# Editing a minibinder against glycine cleavage system H protein

Target, the H protein from Propionibacterium: MDIPAELRYSIEHEWVRIDGSVARIGVTAYATSALGDIVYVSLPTVGSSVVAQDACGELESTKSVSDLFAPVSGVVTSVNNAVIENPESIGTDPYGEGWLFDVELSDPSQVDTLLNASGYAAHVEQQG

Starting binder, 85 residues: SNMSREEAIEKVKELIEELEEAIENGDPNIEELVEEIREFVEELAKHGVKDKDIAQLAQILQKHPDASPAWVLFILKIILRVLRQ

The site combined strand residues Val39, Tyr40 and Glu60 of the target, its loop residue Thr62, and a largely helical stretch from Glu85 to Glu88. The binder faced it with helices 3 and 4 and their connecting loop. All structures here were modeled, so every effect on binding is a prediction, not a measurement. Below, residues belong to the binder unless assigned to the target.

## The aromatic center and its acidic border

The first candidate had valine in place of Gln56 and tyrosine in place of both His64 and Trp71. Gln56 had grazed target Thr62, while His64 lay against target Tyr40 and hydrogen-bonded to target Glu60. Trp71 had hydrogen-bonded to the target's Val39 backbone and rested on its Tyr40, Glu85 and Pro87. The edits were predicted to impair binding severely. No reliable pose emerged, leaving the cause unresolved.

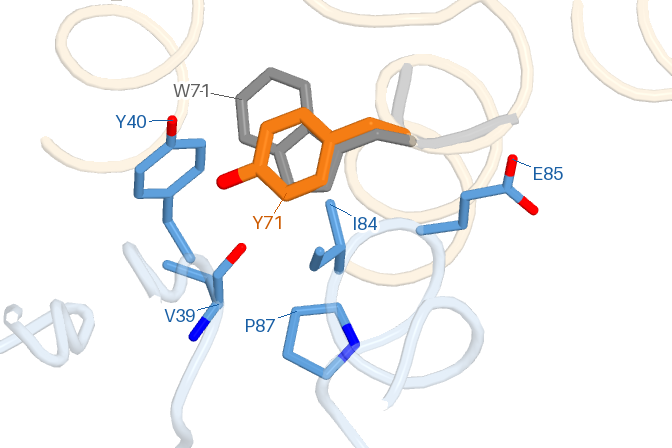
Tyrosine (orange) in place of Trp71 (gray), overlaid on the earlier pose, with target Val39, Tyr40, Glu85 and Pro87 (blue). These views use one predicted model apiece and draw its polar contacts as dashes; only those that persist from model to model count as bonds in the text.

Next came glutamate in place of Asp53, which had no stable target contact, and asparagine in place of Phe74, which had covered target Val39, Asn86, Pro87 and Glu88. Predicted binding was about unchanged, and the starting design was retained. Asn74 only skimmed the surface, but Glu53 leaned on target Thr62 and hydrogen-bonded to it, while Gln56 bonded to the target's Ser61 backbone. Gains along helix 3 may have offset the missing ring.

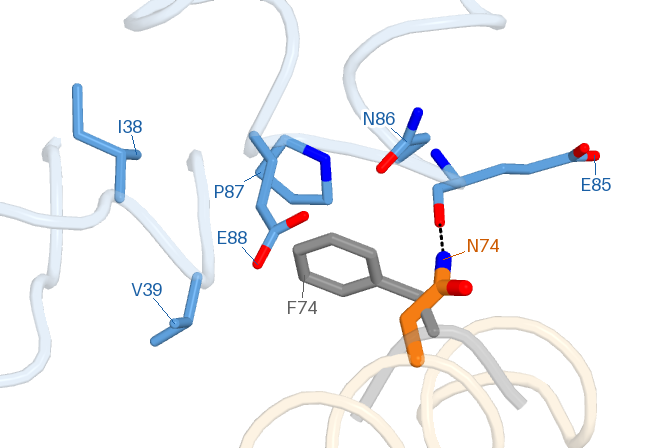
Asparagine in place of Phe74, beside target Val39 and Glu85 through Glu88.

Another candidate combined leucine in place of Glu18, arginine in place of Lys63 and valine in place of Ile78. Only Lys63 had steadily engaged the target, packing and forming a salt bridge with its Glu60. This set was predicted to improve binding and became the best design so far. Arg63 kept the bridge, Val78 and Leu57 settled against target Val39, and Leu18 on helix 1 made no lasting contact. Better hydrophobic coverage or arginine's broader charged group may have helped, but no edit was isolated.

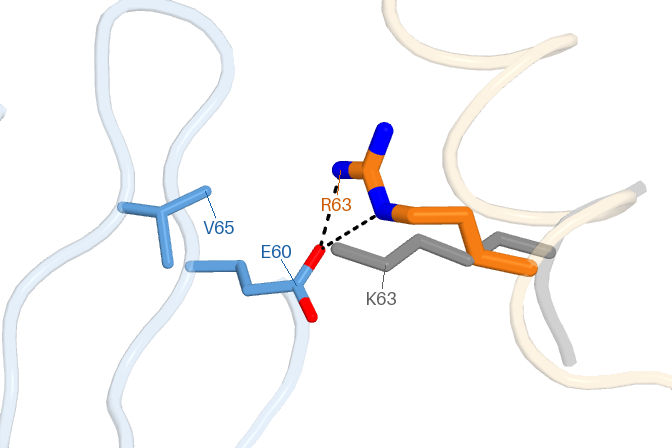
Arginine in place of Lys63, with target Glu60 and Val65.

## Helix 3 and the target's Thr62 loop

On that background came tyrosine in place of Gln56, phenylalanine in place of His64 and leucine in place of Ala70. Gln56 had brushed target Thr62, His64 had engaged target Tyr40 and Glu60, and Ala70 had met target Glu85. The combination was predicted to impair binding greatly, and the binder could not be placed confidently. Phenylalanine's inability to supply histidine's hydrogen bond was one possible cause.

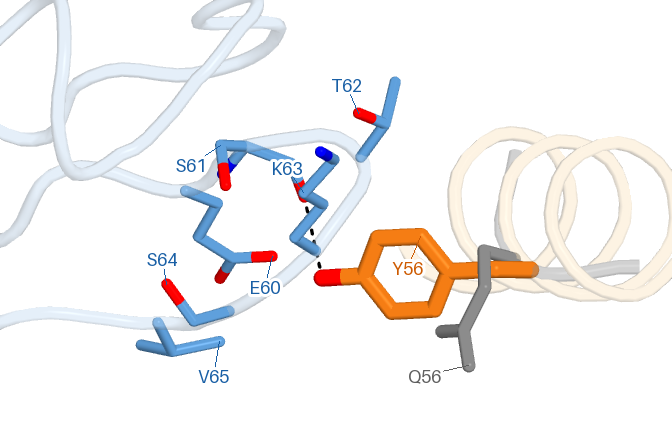
Tyrosine in place of Gln56, near target Glu60 through Val65.

Glutamate in place of Asp53 was then paired with isoleucine in place of Gln56. Both old residues had lightly touched target Thr62. The pair was predicted to improve binding, and both edits joined the best design so far. Ile56 packed against target Thr62, plausibly suiting its methyl group, while Glu53 stayed marginal. Leu57 and Val78 lost their contacts with target Val39, suggesting that those were dispensable.

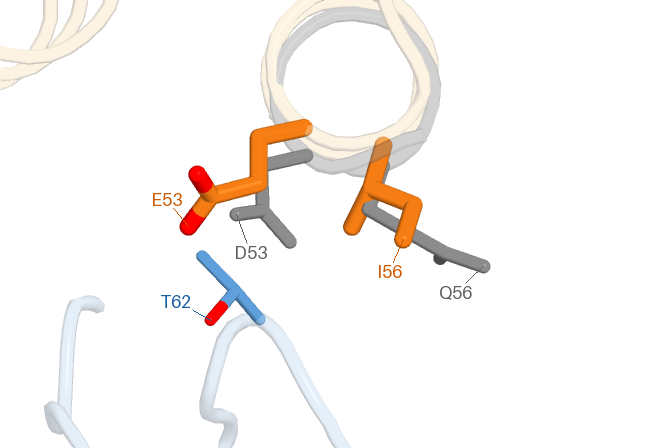
Isoleucine in place of Gln56 and glutamate in place of Asp53, beside target Thr62.

## The patch around target Val39 and Pro87

The next candidate carried isoleucine in place of Met3, a loop residue without steady target contact, and asparagine in place of Phe74, which had rested on target Val39, Asn86 and Pro87. These edits were predicted to impair binding and were dropped. Asn74 made only glancing contacts, and Ile3 found no partner. The small amide probably covered this partly hydrophobic patch poorly, this time with no new hydrogen bonds on helix 3 to compensate.

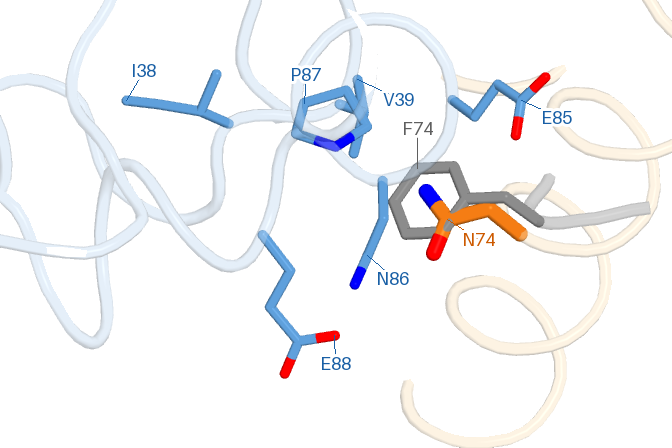
Asparagine in place of Phe74, facing target Val39, Asn86 and Pro87.

Tyrosine in place of Phe40, on helix 2 outside the interface, accompanied valine in place of Ile60, which had contacted target Val39. Binding was predicted to stay much the same, so neither was kept. Val60 still reached target Val39 and the new tyrosine remained unengaged, though Leu57 lost target Thr62. A shorter branched side chain appeared adequate at position 60.

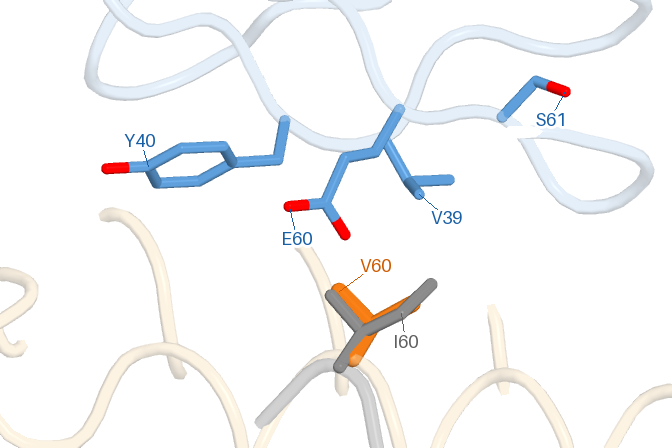
Valine in place of Ile60, with target Val39, Tyr40, Glu60 and Ser61.

Leucine in place of both Ile56 and Ala70 was tried with tyrosine in place of Phe74. The originals had met target Thr62, target Glu85 and the patch, respectively. A large impairment of binding was predicted. Leu56 scarcely reached target Thr62, whereas Leu70 kept its partner, Tyr74 added a hydrogen bond to the target's Ile38 backbone, and Ser68 bonded to target Glu85. The new bonds apparently could not make up for looser packing or added bulk.

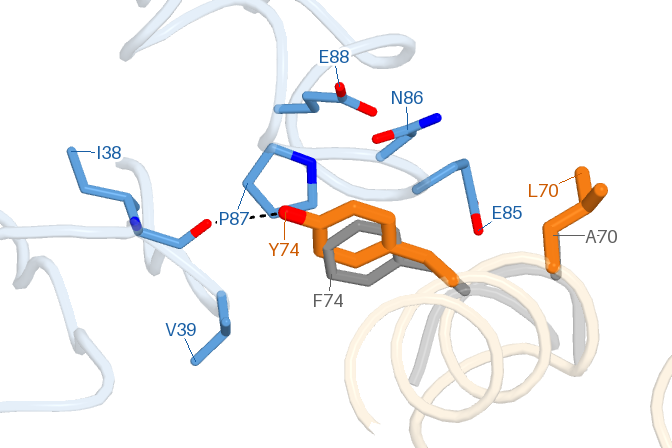
Tyrosine in place of Phe74 and leucine in place of Ala70, near target Ile38, Val39 and Glu85 through Glu88.

Isoleucine in place of Leu57, which had lain against target Thr62, came with leucine in place of Phe74 on the patch. Together they were predicted to impair binding sharply. Ile57 held its contact, but Leu74 missed target Pro87, and Trp71 lost target Glu85 and Pro87. Hydrophobicity alone seemed insufficient at position 74, where the flat ring may also have helped seat the tryptophan.

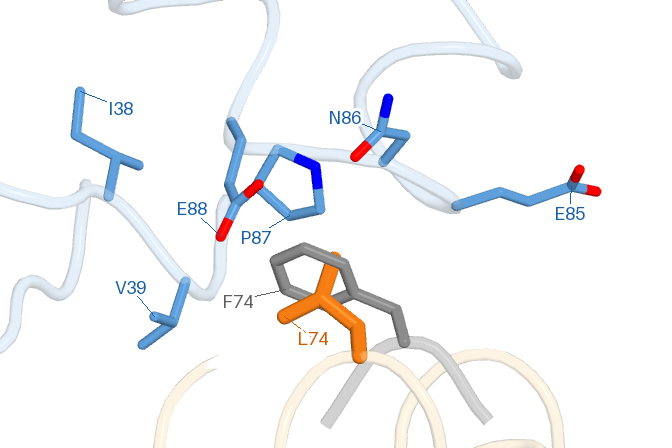
Leucine in place of Phe74, with target Val39, Asn86 and Pro87.

A further candidate had glutamine in place of Ile56, glutamate in place of Ala70 and asparagine in place of Phe74. The old side chains had rested on target Thr62, target Glu85 and the patch. These edits were predicted to impair binding. Gln56 met target Thr62 and hydrogen-bonded to the target's Ser61 backbone, but Glu70 had no stable partner, Asn74 made little contact, and Trp71 lost target Glu85. Repulsion between Glu70 and target Glu85 may have added to the cost of uncovering the patch.

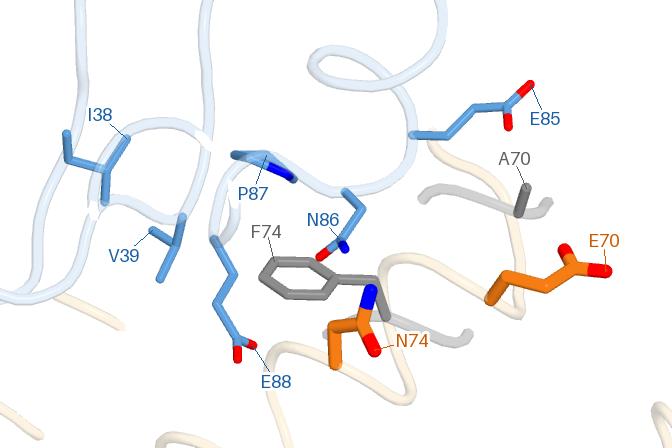
Asparagine in place of Phe74 and glutamate in place of Ala70, with target Val39 and Glu85 through Glu88.

Valine in place of Phe74 on the patch was combined with lysine in place of Arg81, the salt-bridge partner of target Glu88. The predicted impairment was large. Val74 merely brushed target Glu85, Lys81 paired with target Asp37 instead, and Trp71 again lost target Glu85 and Pro87. Helix 4 appeared to have loosened from the target's helical stretch, through either edit or both.

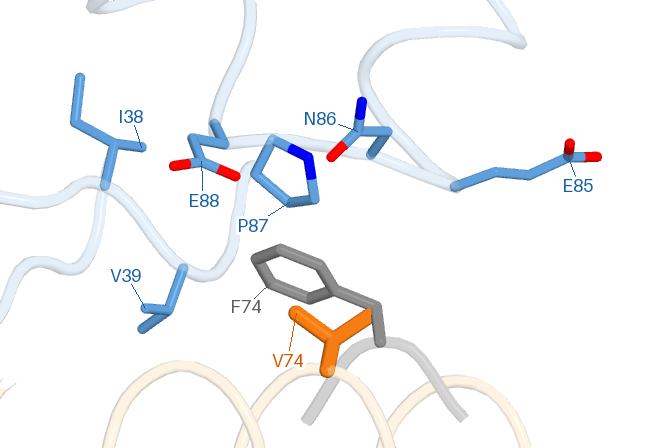
Valine in place of Phe74, near target Val39, Glu85 and Pro87.

## Target Tyr40 and its neighbors

Arginine in place of both Ile56 and Phe74 came with leucine in place of Trp71. Ile56 had met target Thr62 and Phe74 the patch, while Trp71 had spanned target Tyr40, Glu85 and Pro87 and bonded to the target's Val39 backbone. The set was predicted to impair binding severely. Both arginines packed against the target and found backbone hydrogen bonds, Arg56 at its Thr62 and Arg74 at its Glu85, but Leu71 kept only target Tyr40. Losing the indole's broad face and hydrogen-bond donor plausibly outweighed those gains.

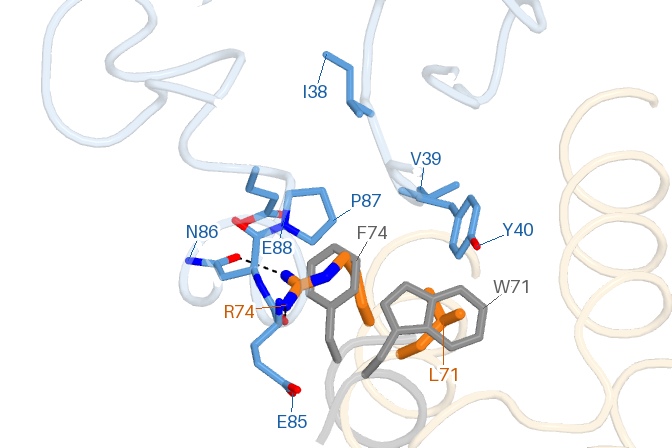
Arginine in place of Phe74 and leucine in place of Trp71, with target Val39, Tyr40, Glu85 and Pro87.

Tyrosine in place of Ala70, which had sat against target Glu85, was paired with lysine in place of Trp71, which had reached from target Val39 and Tyr40 to Glu85 and Pro87. Binding was predicted to be greatly impaired. Tyr70 hardly touched target Glu85. Lys71 hydrogen-bonded to the target backbone at Val39 and Ile84 and lay along target Tyr40 and Glu85, but missed target Pro87. A flexible chain could evidently supply the bond, though perhaps not the fit of a rigid ring.

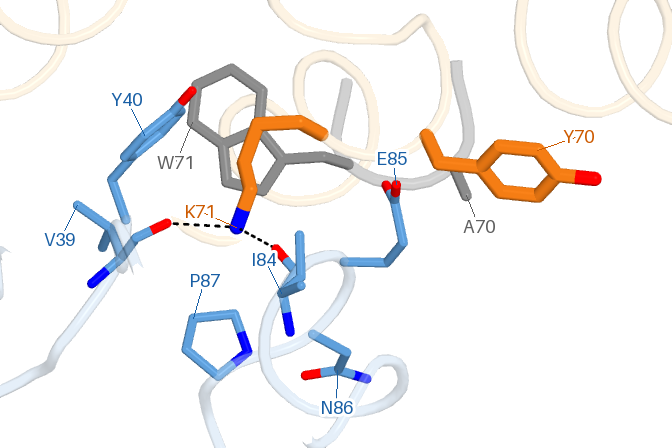
Lysine in place of Trp71 and tyrosine in place of Ala70, beside target Val39, Tyr40, Ile84 and Glu85.

The following candidate had valine in place of Glu53, phenylalanine in place of His64 and leucine in place of Arg81. Glu53 had grazed target Thr62, His64 had engaged target Tyr40 and Glu60, and Arg81 had paired with target Glu88. The edits were predicted to impair binding sharply, and no dependable arrangement of the complex was found. Removing polar partners from two target glutamates was a plausible cause, though there were no contacts to confirm it.

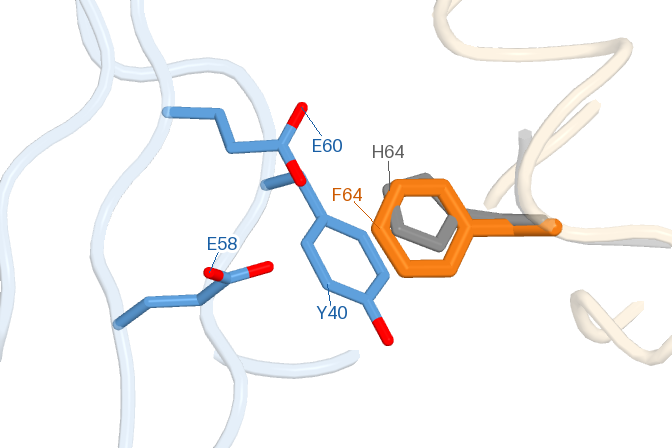
Phenylalanine in place of His64, overlaid on the earlier pose, with target Tyr40, Glu58 and Glu60.

## The binder's connecting loop and the target's glutamates

Threonine in place of Ser68, which had skimmed target Glu85, accompanied histidine in place of Phe74 on the patch. The pair was predicted to impair binding by a wide margin. Thr68 stayed peripheral. His74 hydrogen-bonded to target Asn86 and rested on target Pro87 but left target Val39, and Trp71 lost target Glu85. The smaller, more polar ring probably suited the hydrophobic side of the patch less well.

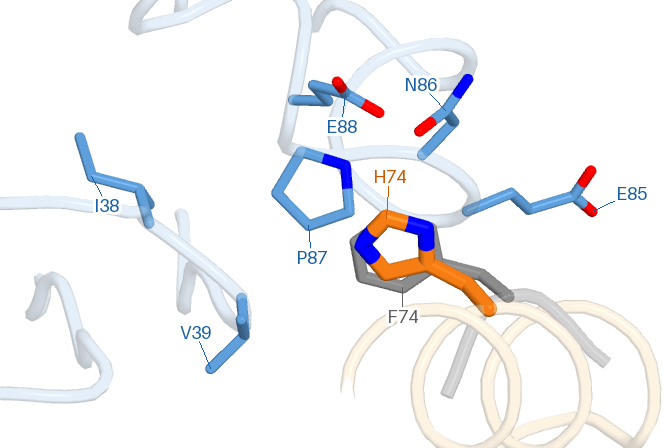
Histidine in place of Phe74, with target Val39, Asn86 and Pro87.

Lysine in place of Glu53, at the edge of target Thr62, was tried with isoleucine in place of His64, the partner of target Tyr40 and Glu60. A severe impairment of binding was predicted. Lys53 packed against target Thr62 and Ile64 against target Tyr40, but the hydrogen bond to target Glu60 was gone, and Ile60 lost target Val39. This suggested that packing alone was not enough at position 64, although the charge reversal at position 53 could also have mattered.

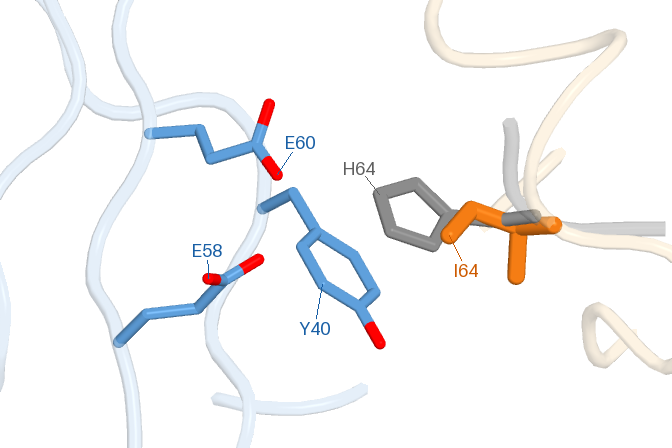
Isoleucine in place of His64, beside target Tyr40, Glu58 and Glu60.

Another candidate brought histidine in place of Ser68, tyrosine in place of Ala70 and lysine in place of Arg81. Ser68 had touched target Glu85 lightly and Ala70 more fully, while Arg81 had bridged to target Glu88. The combination was predicted to impair binding. His68 and Tyr70 made much the same contacts as their predecessors, but Lys81 had no lasting partner and Trp71 lost target Pro87. The shorter lysine may have been unable to hold the bridge, and bulk at position 70 may have nudged the tryptophan.

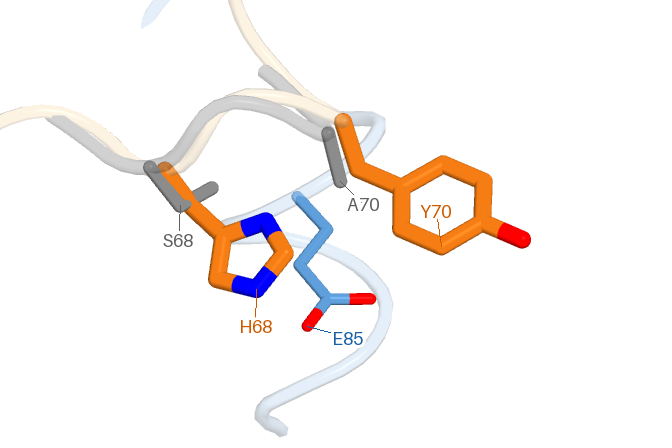
Tyrosine in place of Ala70 and histidine in place of Ser68, near target Glu85.

Histidine in place of Ile56 was combined with phenylalanine in place of His64 and leucine in place of Ser68. Ile56 had lain on target Thr62, His64 had held target Tyr40 and Glu60, and Ser68 had brushed target Glu85. These edits were predicted to impair binding greatly. The binder's placement was uncertain, as in every candidate with an aromatic substitute for His64. That pattern pointed to position 64 without isolating it.

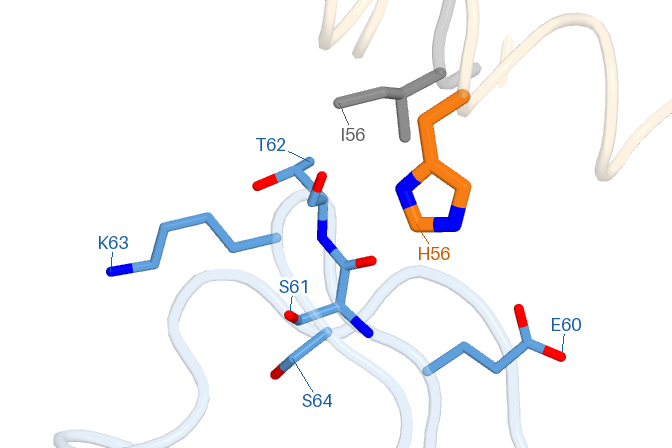
Histidine in place of Ile56, near target Glu60 through Ser64.

## The whole interface

The overall best design had leucine in place of Glu18, glutamate in place of Asp53, isoleucine in place of Gln56, arginine in place of Lys63 and valine in place of Ile78. Together these were predicted to improve binding greatly over the start, and the interface was modeled with confidence.

Final binder: SNMSREEAIEKVKELIELLEEAIENGDPNIEELVEEIREFVEELAKHGVKDKEIAILAQILQRHPDASPAWVLFILKVILRVLRQ

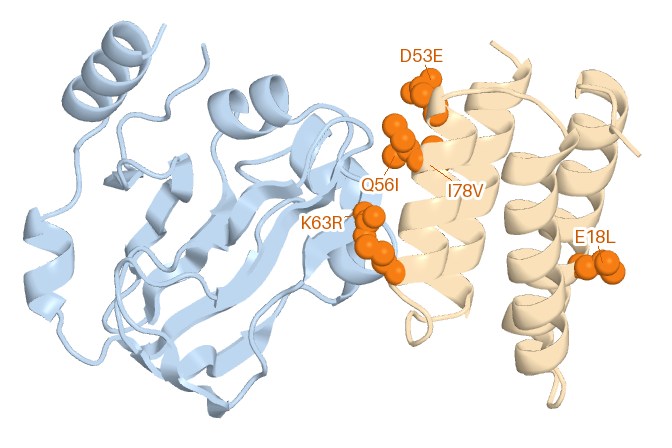
The final complex, with the target in pale blue, the binder in pale orange and side chains that differ from the start as orange spheres.

The predictions favored an aromatic center on helix 4, with Trp71 bonding to the target's Val39 backbone while covering its Tyr40, Glu85 and Pro87, and Phe74 lying over its Val39, Asn86 and Pro87. On helix 3 they favored branched hydrophobic side chains: Ile56 and Leu57 against target Thr62, and isoleucine or valine at position 60 against target Val39. The acidic border was best met by His64 and Arg63 at target Glu60, Arg81 at target Glu88, and the small Ala70 beside target Glu85.

Because edits always came in groups, the preference at each position remained an inference. With that caution, the predictions argued against replacing His64, Trp71 or Phe74, putting bulk or negative charge at position 70, giving up arginine at position 81, or trading close packing for extra hydrogen bonds.